# Binding a basic helical face of ribosomal protein bS20

A lone glutamate stands among the arginines and lysines of this site on *Flavobacterium johnsoniae* bS20, a protein of the small ribosomal subunit. Nearby, a leucine and an isoleucine offer a nonpolar patch. A 74-residue minibinder lays its two helices along this surface.

Target sequence: MANHKSALKRIRSNEKRRVLNRYQHKTTRNAIKALRLATDKSDAAAKLSTVISMIDKLAKKNIIHDNKASNLKSKLTKHVAKL

Starting binder: SEDELEAELDRLDAEYERRVQELFDELDRVIAEGRLSGEAVADHERRLQELQRDYERRAAALEARIDEAIERNL

All structures and effects on binding described here are computed estimates, plausible but unmeasured. Each trial alters the parent sequence, meaning the best binder so far. Replaced residues belong to the binder, and the partners they contact belong to the target.

## Trial 1: E2D/F24Y/E56N

E2 and E56 form salt bridges with target R36 and R18, while F24 rests against I11 and R12. Predicted binding deteriorates after these replacements.

D2 and N56 hardly reach the target, Y24 loses I11, and binder D28 loses its bridge to R12. An added hydroxyl may suit the nonpolar patch poorly, but the effects cannot be separated.

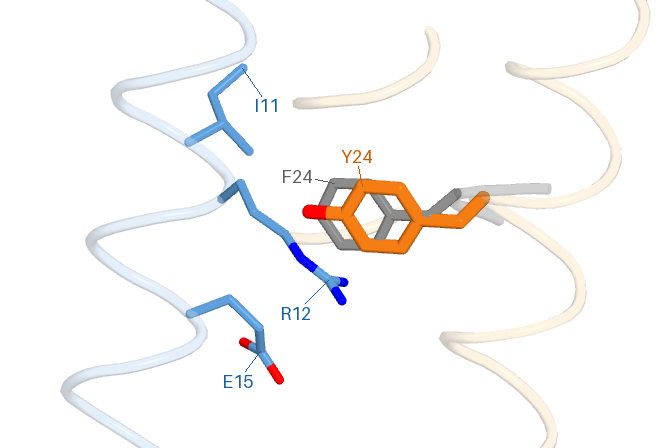
F24Y beside target I11, R12 and E15, with the old side chain gray, the new one orange and target residues blue. Only one of the repeated predictions is pictured each time, with dashes for its possible hydrogen bonds; the text goes by what most predictions agree on, which may be fewer bonds.

## Trial 2: E2R/Q52R

E2 pairs with target R36; Q52, in the second helix, hydrogen-bonds to E15 and lies against R18. The modelled complex appears less stable than with the parent sequence.

Both new arginines sit near target arginines, and the hydrogen bond from position 52 disappears. Charge repulsion is a likely cause.

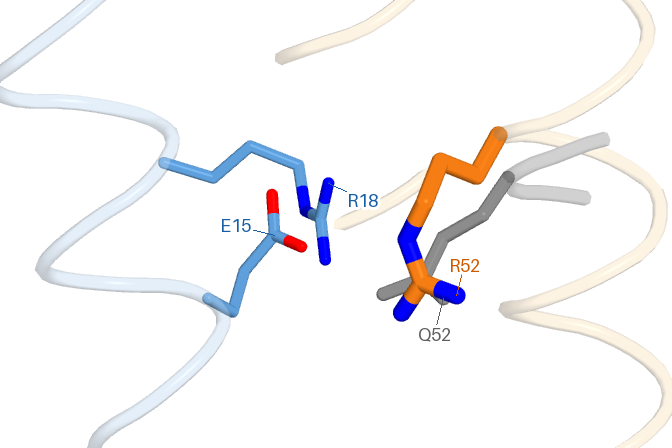
Q52R beside target E15 and R18.

## Trial 3: L36Q/N73Q

L36, in the connecting loop, touches target L8, and N73 touches R36. The binder is essentially unchanged in predicted binding.

Q73 keeps its partner, whereas Q36 has no lasting contact. New interactions with target R18 and R22 may offset losses around H4, L8 and R10.

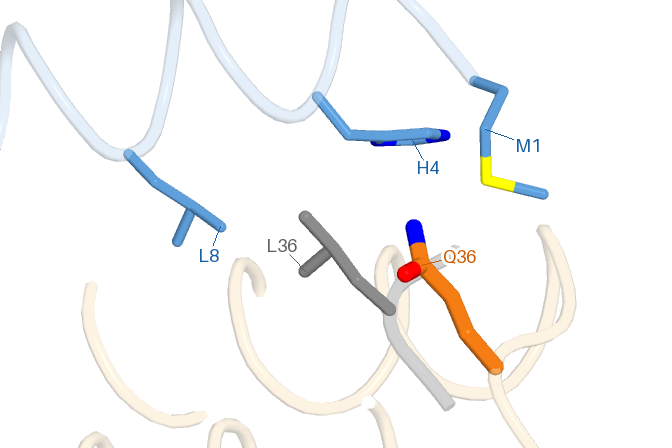
L36Q beside target M1, H4 and L8.

## Trial 4: E2Y/H44Y/N73D

E2 and N73 both meet target R36, while H44 grazes I11. Computed binding remains comparable.

Y2 settles against K33, and neither Y44 nor D73 holds a partner. The E2 salt bridge thus seems dispensable, at least in this combination.

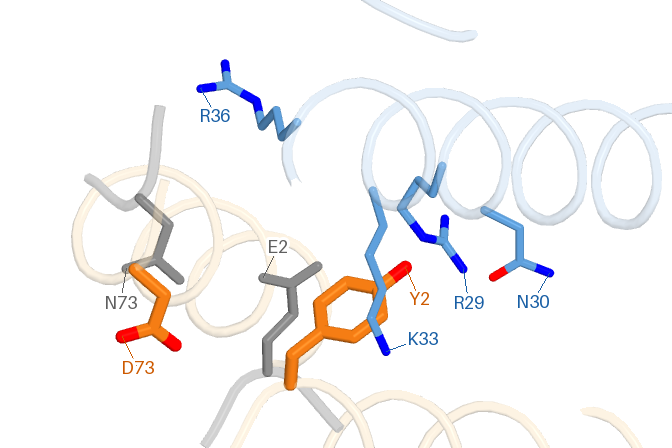
E2Y/N73D beside target R29, N30, K33 and R36.

## Trial 5: E56G

E56 reaches from the second helix to pair with target R18. The predicted complex appears about as stable as with the parent sequence.

Glycine gives up the bridge and gains nothing in its place. This ion pair probably contributes little, as is common where water competes for the charges.

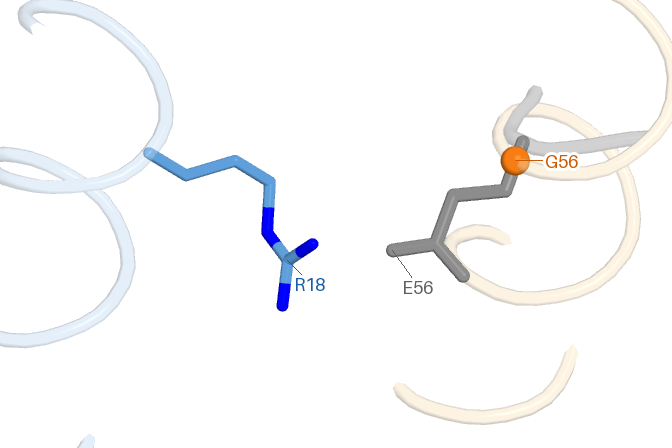
E56G beside target R18.

## Trial 6: E71H

Near the end of the second helix, E71 hydrogen-bonds to target N71 and makes a backbone hydrogen bond with K75. The binder is improved in predicted binding and becomes the parent sequence.

H71 both hydrogen-bonds to K75 and lies against it. The ring plausibly helps by combining a polar group with a flat surface for the lysine's hydrocarbon chain.

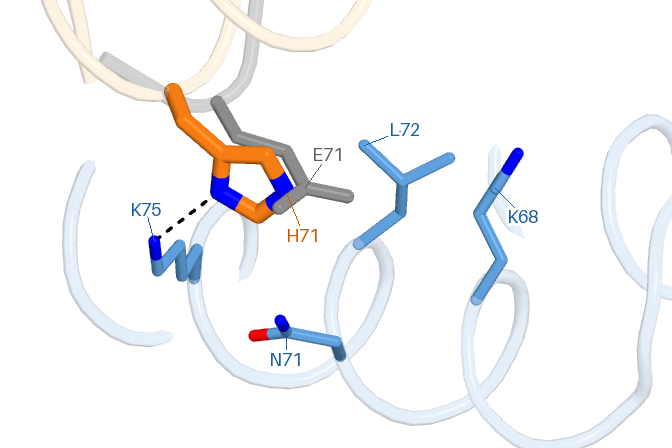
E71H beside target K68, N71, L72 and K75.

## Trial 7: D10E/N73D/L74F

D10 bridges to target K26, N73 touches R36, and the terminal L74 touches R36 and K75. Expected binding stays much the same.

E10 preserves its bridge, D73 forms one with R36, and F74 also reaches L76. These additions bring no evident net benefit, perhaps because a chain end is mobile.

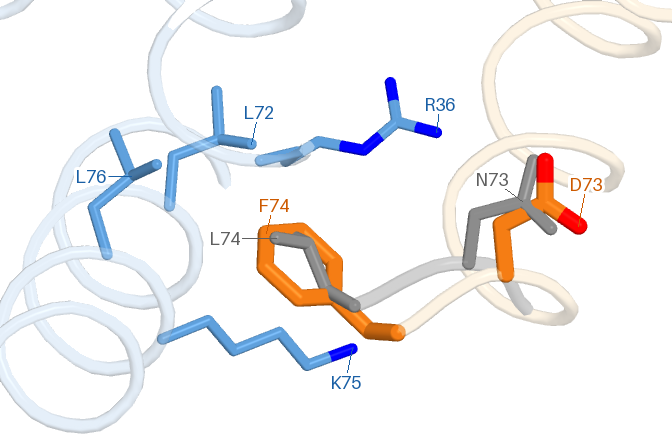
N73D/L74F beside target R36, L72, K75 and L76.

## Trial 8: L27I/E50A

L27, in the first helix, leans on target L8; E50 has no regular partner. The modelled complex appears more stable than with the parent sequence, and both replacements are kept.

I27 still meets L8, and A50 stays off the interface. A better fit of the branched side chain or alanine's preference for helices could contribute, but the contacts do not explain the gain.

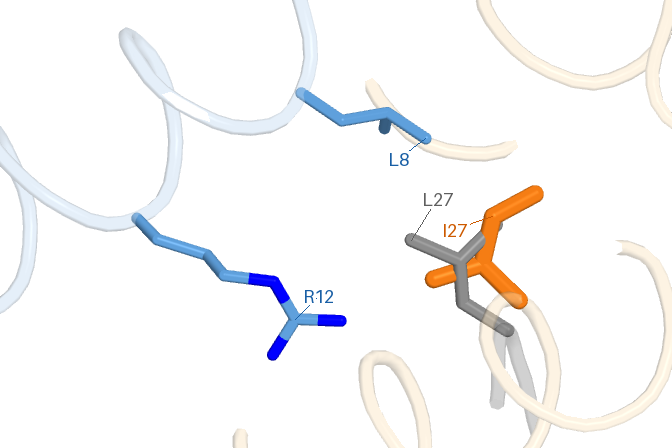
L27I beside target L8 and R12.

## Trial 9: F24V/E63N

F24 now covers target I11, R12 and E15, whereas E63 only brushes H25 and R29. The binder is severely impaired in predicted binding.

V24 holds none of the ring's contacts. N63 gains hydrogen bonds to R29, but binder D3 and E6 lose bridges to K33 and R29. Valine is probably too short to replace the ring, although E63N may share the blame.

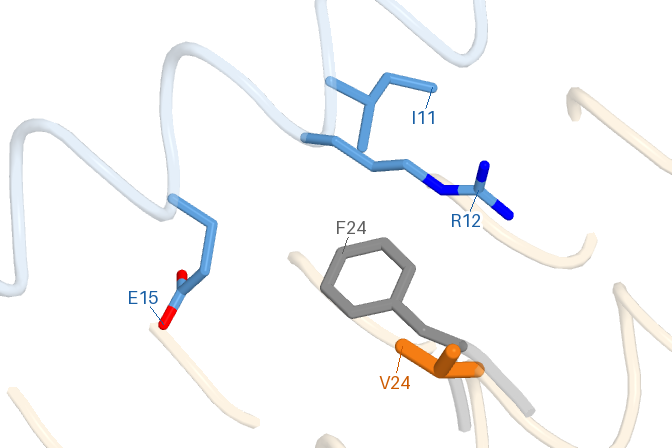
F24V beside target I11, R12 and E15.

## Trial 10: Q21K

Q21, in the first helix, makes no sustained contact with the target. Predicted binding remains comparable.

K21 makes none either, suggesting that positive charge is tolerated at this distance from the basic surface.

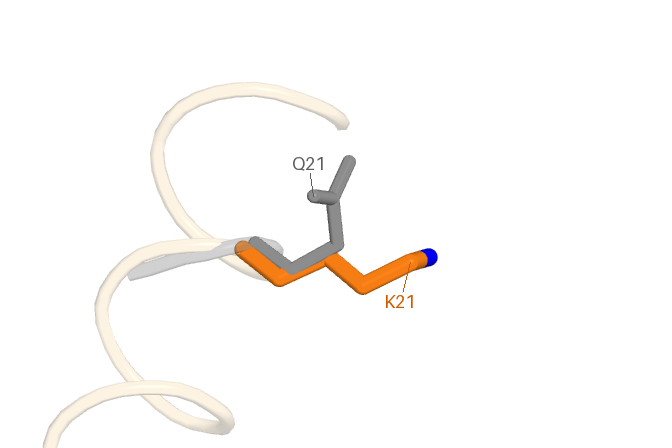
Q21K, with no target residue close enough to draw.

## Trial 11: L48V/L74I

L48 skims target I11 and E15, while L74 lies against R36, K75 and L76. The computed complex appears about as stable as with the parent sequence.

V48 engages I11 as binder F24 loses it, and I74 gives up R36. The nonpolar contacts seem to rearrange at little cost.

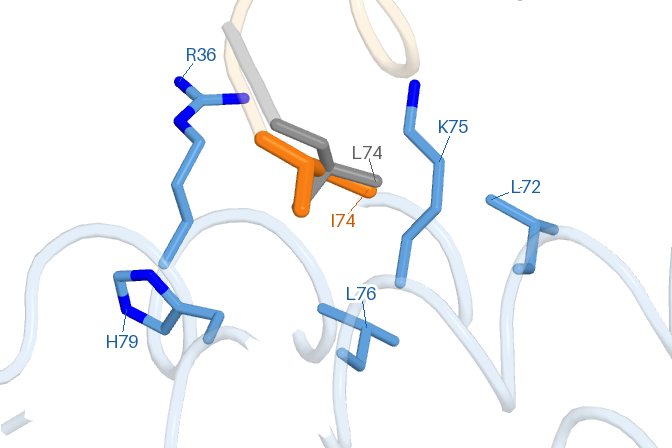
L74I beside target R36, L72, K75, L76 and H79.

## Trial 12: V41A

Early in the second helix, V41 touches target H4 and L8. The binder is effectively unchanged in expected binding.

A41 retains only H4. Binder H44 shifts from I11 to L8, possibly compensating for the smaller side chain.

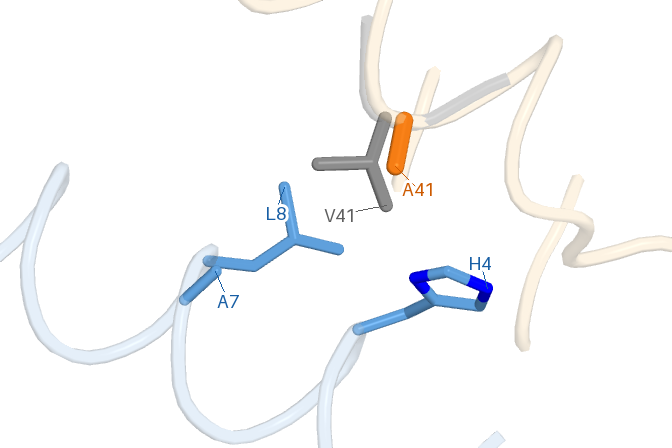
V41A beside target H4, A7 and L8.

## Trial 13: D13T/E56D/A61V

D13 grazes target R22, E56 pairs with R18, and A61 has no steady partner. Predicted binding improves, and all three replacements enter the parent sequence.

Their contacts hardly change, but binder Y16 gains a hydrogen bond to R18. The shorter D56 may position that arginine for the tyrosine, though no replacement can be credited individually.

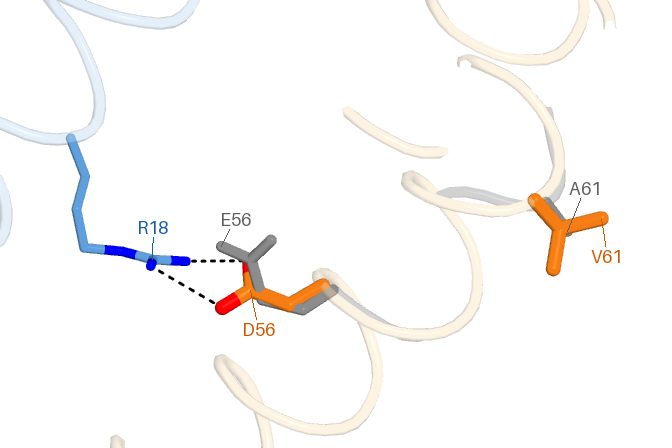
E56D/A61V with target R18.

## Trial 14: E45M/I70W

Toward opposite ends of the second helix, E45 touches target I11 and I70 touches R29. The modelled complex appears less stable than with the parent sequence.

M45 keeps I11, while W70 leaves R29 for I32, R36, L72 and K75. The broader contact does not account for the decline; awkward bulk or the loss of an acid near a basic surface might.

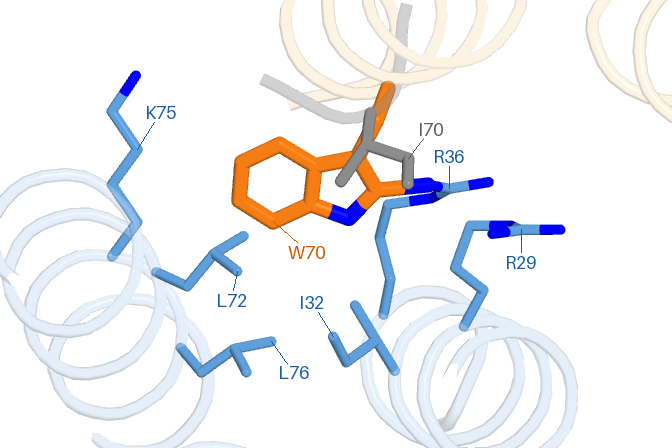
I70W beside target R29, I32, R36, L72, K75 and L76.

## Trial 15: I31Y/L36Q/D67E

I31 and L36 both meet target L8, L36 also touches H4, and D67 bridges to K68. Relative to the parent sequence, predicted binding is about unchanged.

Y31 spreads over H4, K5 and L8 and hydrogen-bonds to H4. Q36 keeps only H4, and E67 retains the bridge. The tyrosine may balance losses in and beside the loop, including binder G38's backbone hydrogen bond.

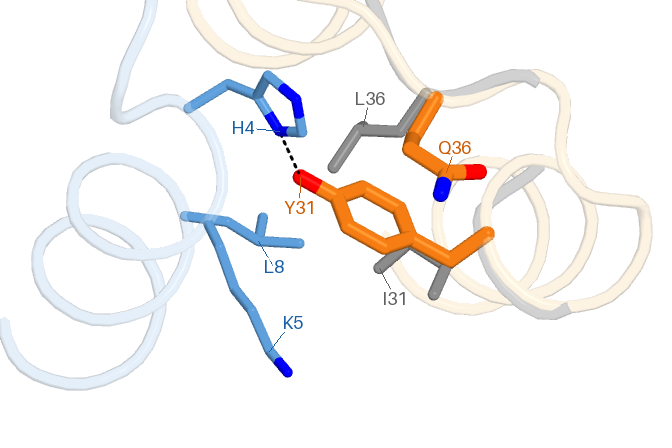
I31Y/L36Q beside target H4, K5 and L8.

## Trial 16: E6L/V41R

E6 forms salt bridges with target K26 and R29, and V41 sits against H4 and L8. Computed binding deteriorates.

The binder adopts a different pose, with L6 barely reaching L8 and R41 against T50, S53 and M54, near the like-charged K57. Removing an acid and putting arginine into a nonpolar contact could each disfavor the original arrangement.

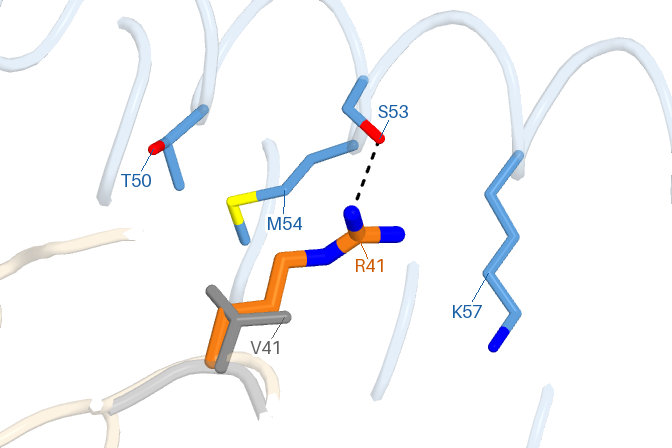
V41R beside target T50, S53, M54 and K57, with the old binder laid onto the new pose.

## The resulting binder: D13T/L27I/E50A/E56D/A61V/E71H

The best design combines the replacements of trials 6, 8 and 13. It is predicted to bind far better than the starting binder, through a confidently modelled interface.

Final binder: SEDELEAELDRLTAEYERRVQELFDEIDRVIAEGRLSGEAVADHERRLQALQRDYDRRAAVLEARIDEAIHRNL

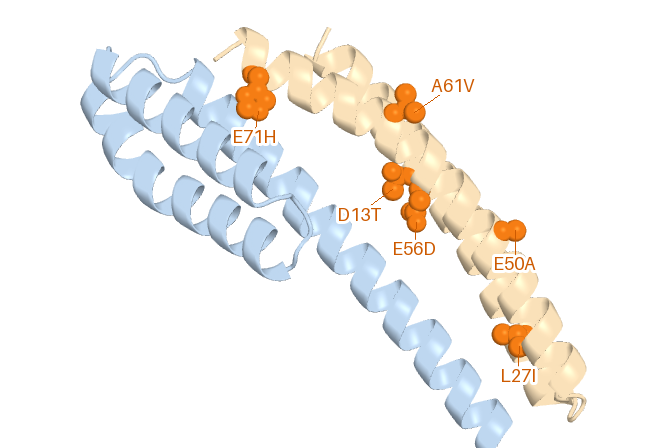
The whole final complex, with the target pale blue, the binder pale orange and side chains that differ from the start as orange spheres.

## What the target wants

The predictions favor nonpolar cover for target L8 and I11, supplied chiefly by binder F24, I27, I31, L36 and V41. Phenylalanine appears preferred at 24, although tyrosine and valine are tested only alongside other replacements. In the middle, binder Y16 and Q52 offer hydrogen bonds to the lone glutamate, target E15. At the far end, histidine at binder position 71, against target K75, is the only improvement traced to a single replacement.

Acids at binder positions 2, 3, 6, 10, 17, 28, 56 and 67 complement the target's positive charge, though the bridges from 2 and 56 seem individually expendable. Positions 36, 73 and 74 tolerate some variation, and 41 accepts alanine. On the evidence of combined replacements, the predictions disfavor arginine facing target arginines or the nonpolar patch, a small side chain at 24, and tryptophan at 70 together with methionine at 45. Additional contacts alone do not ensure better predicted binding.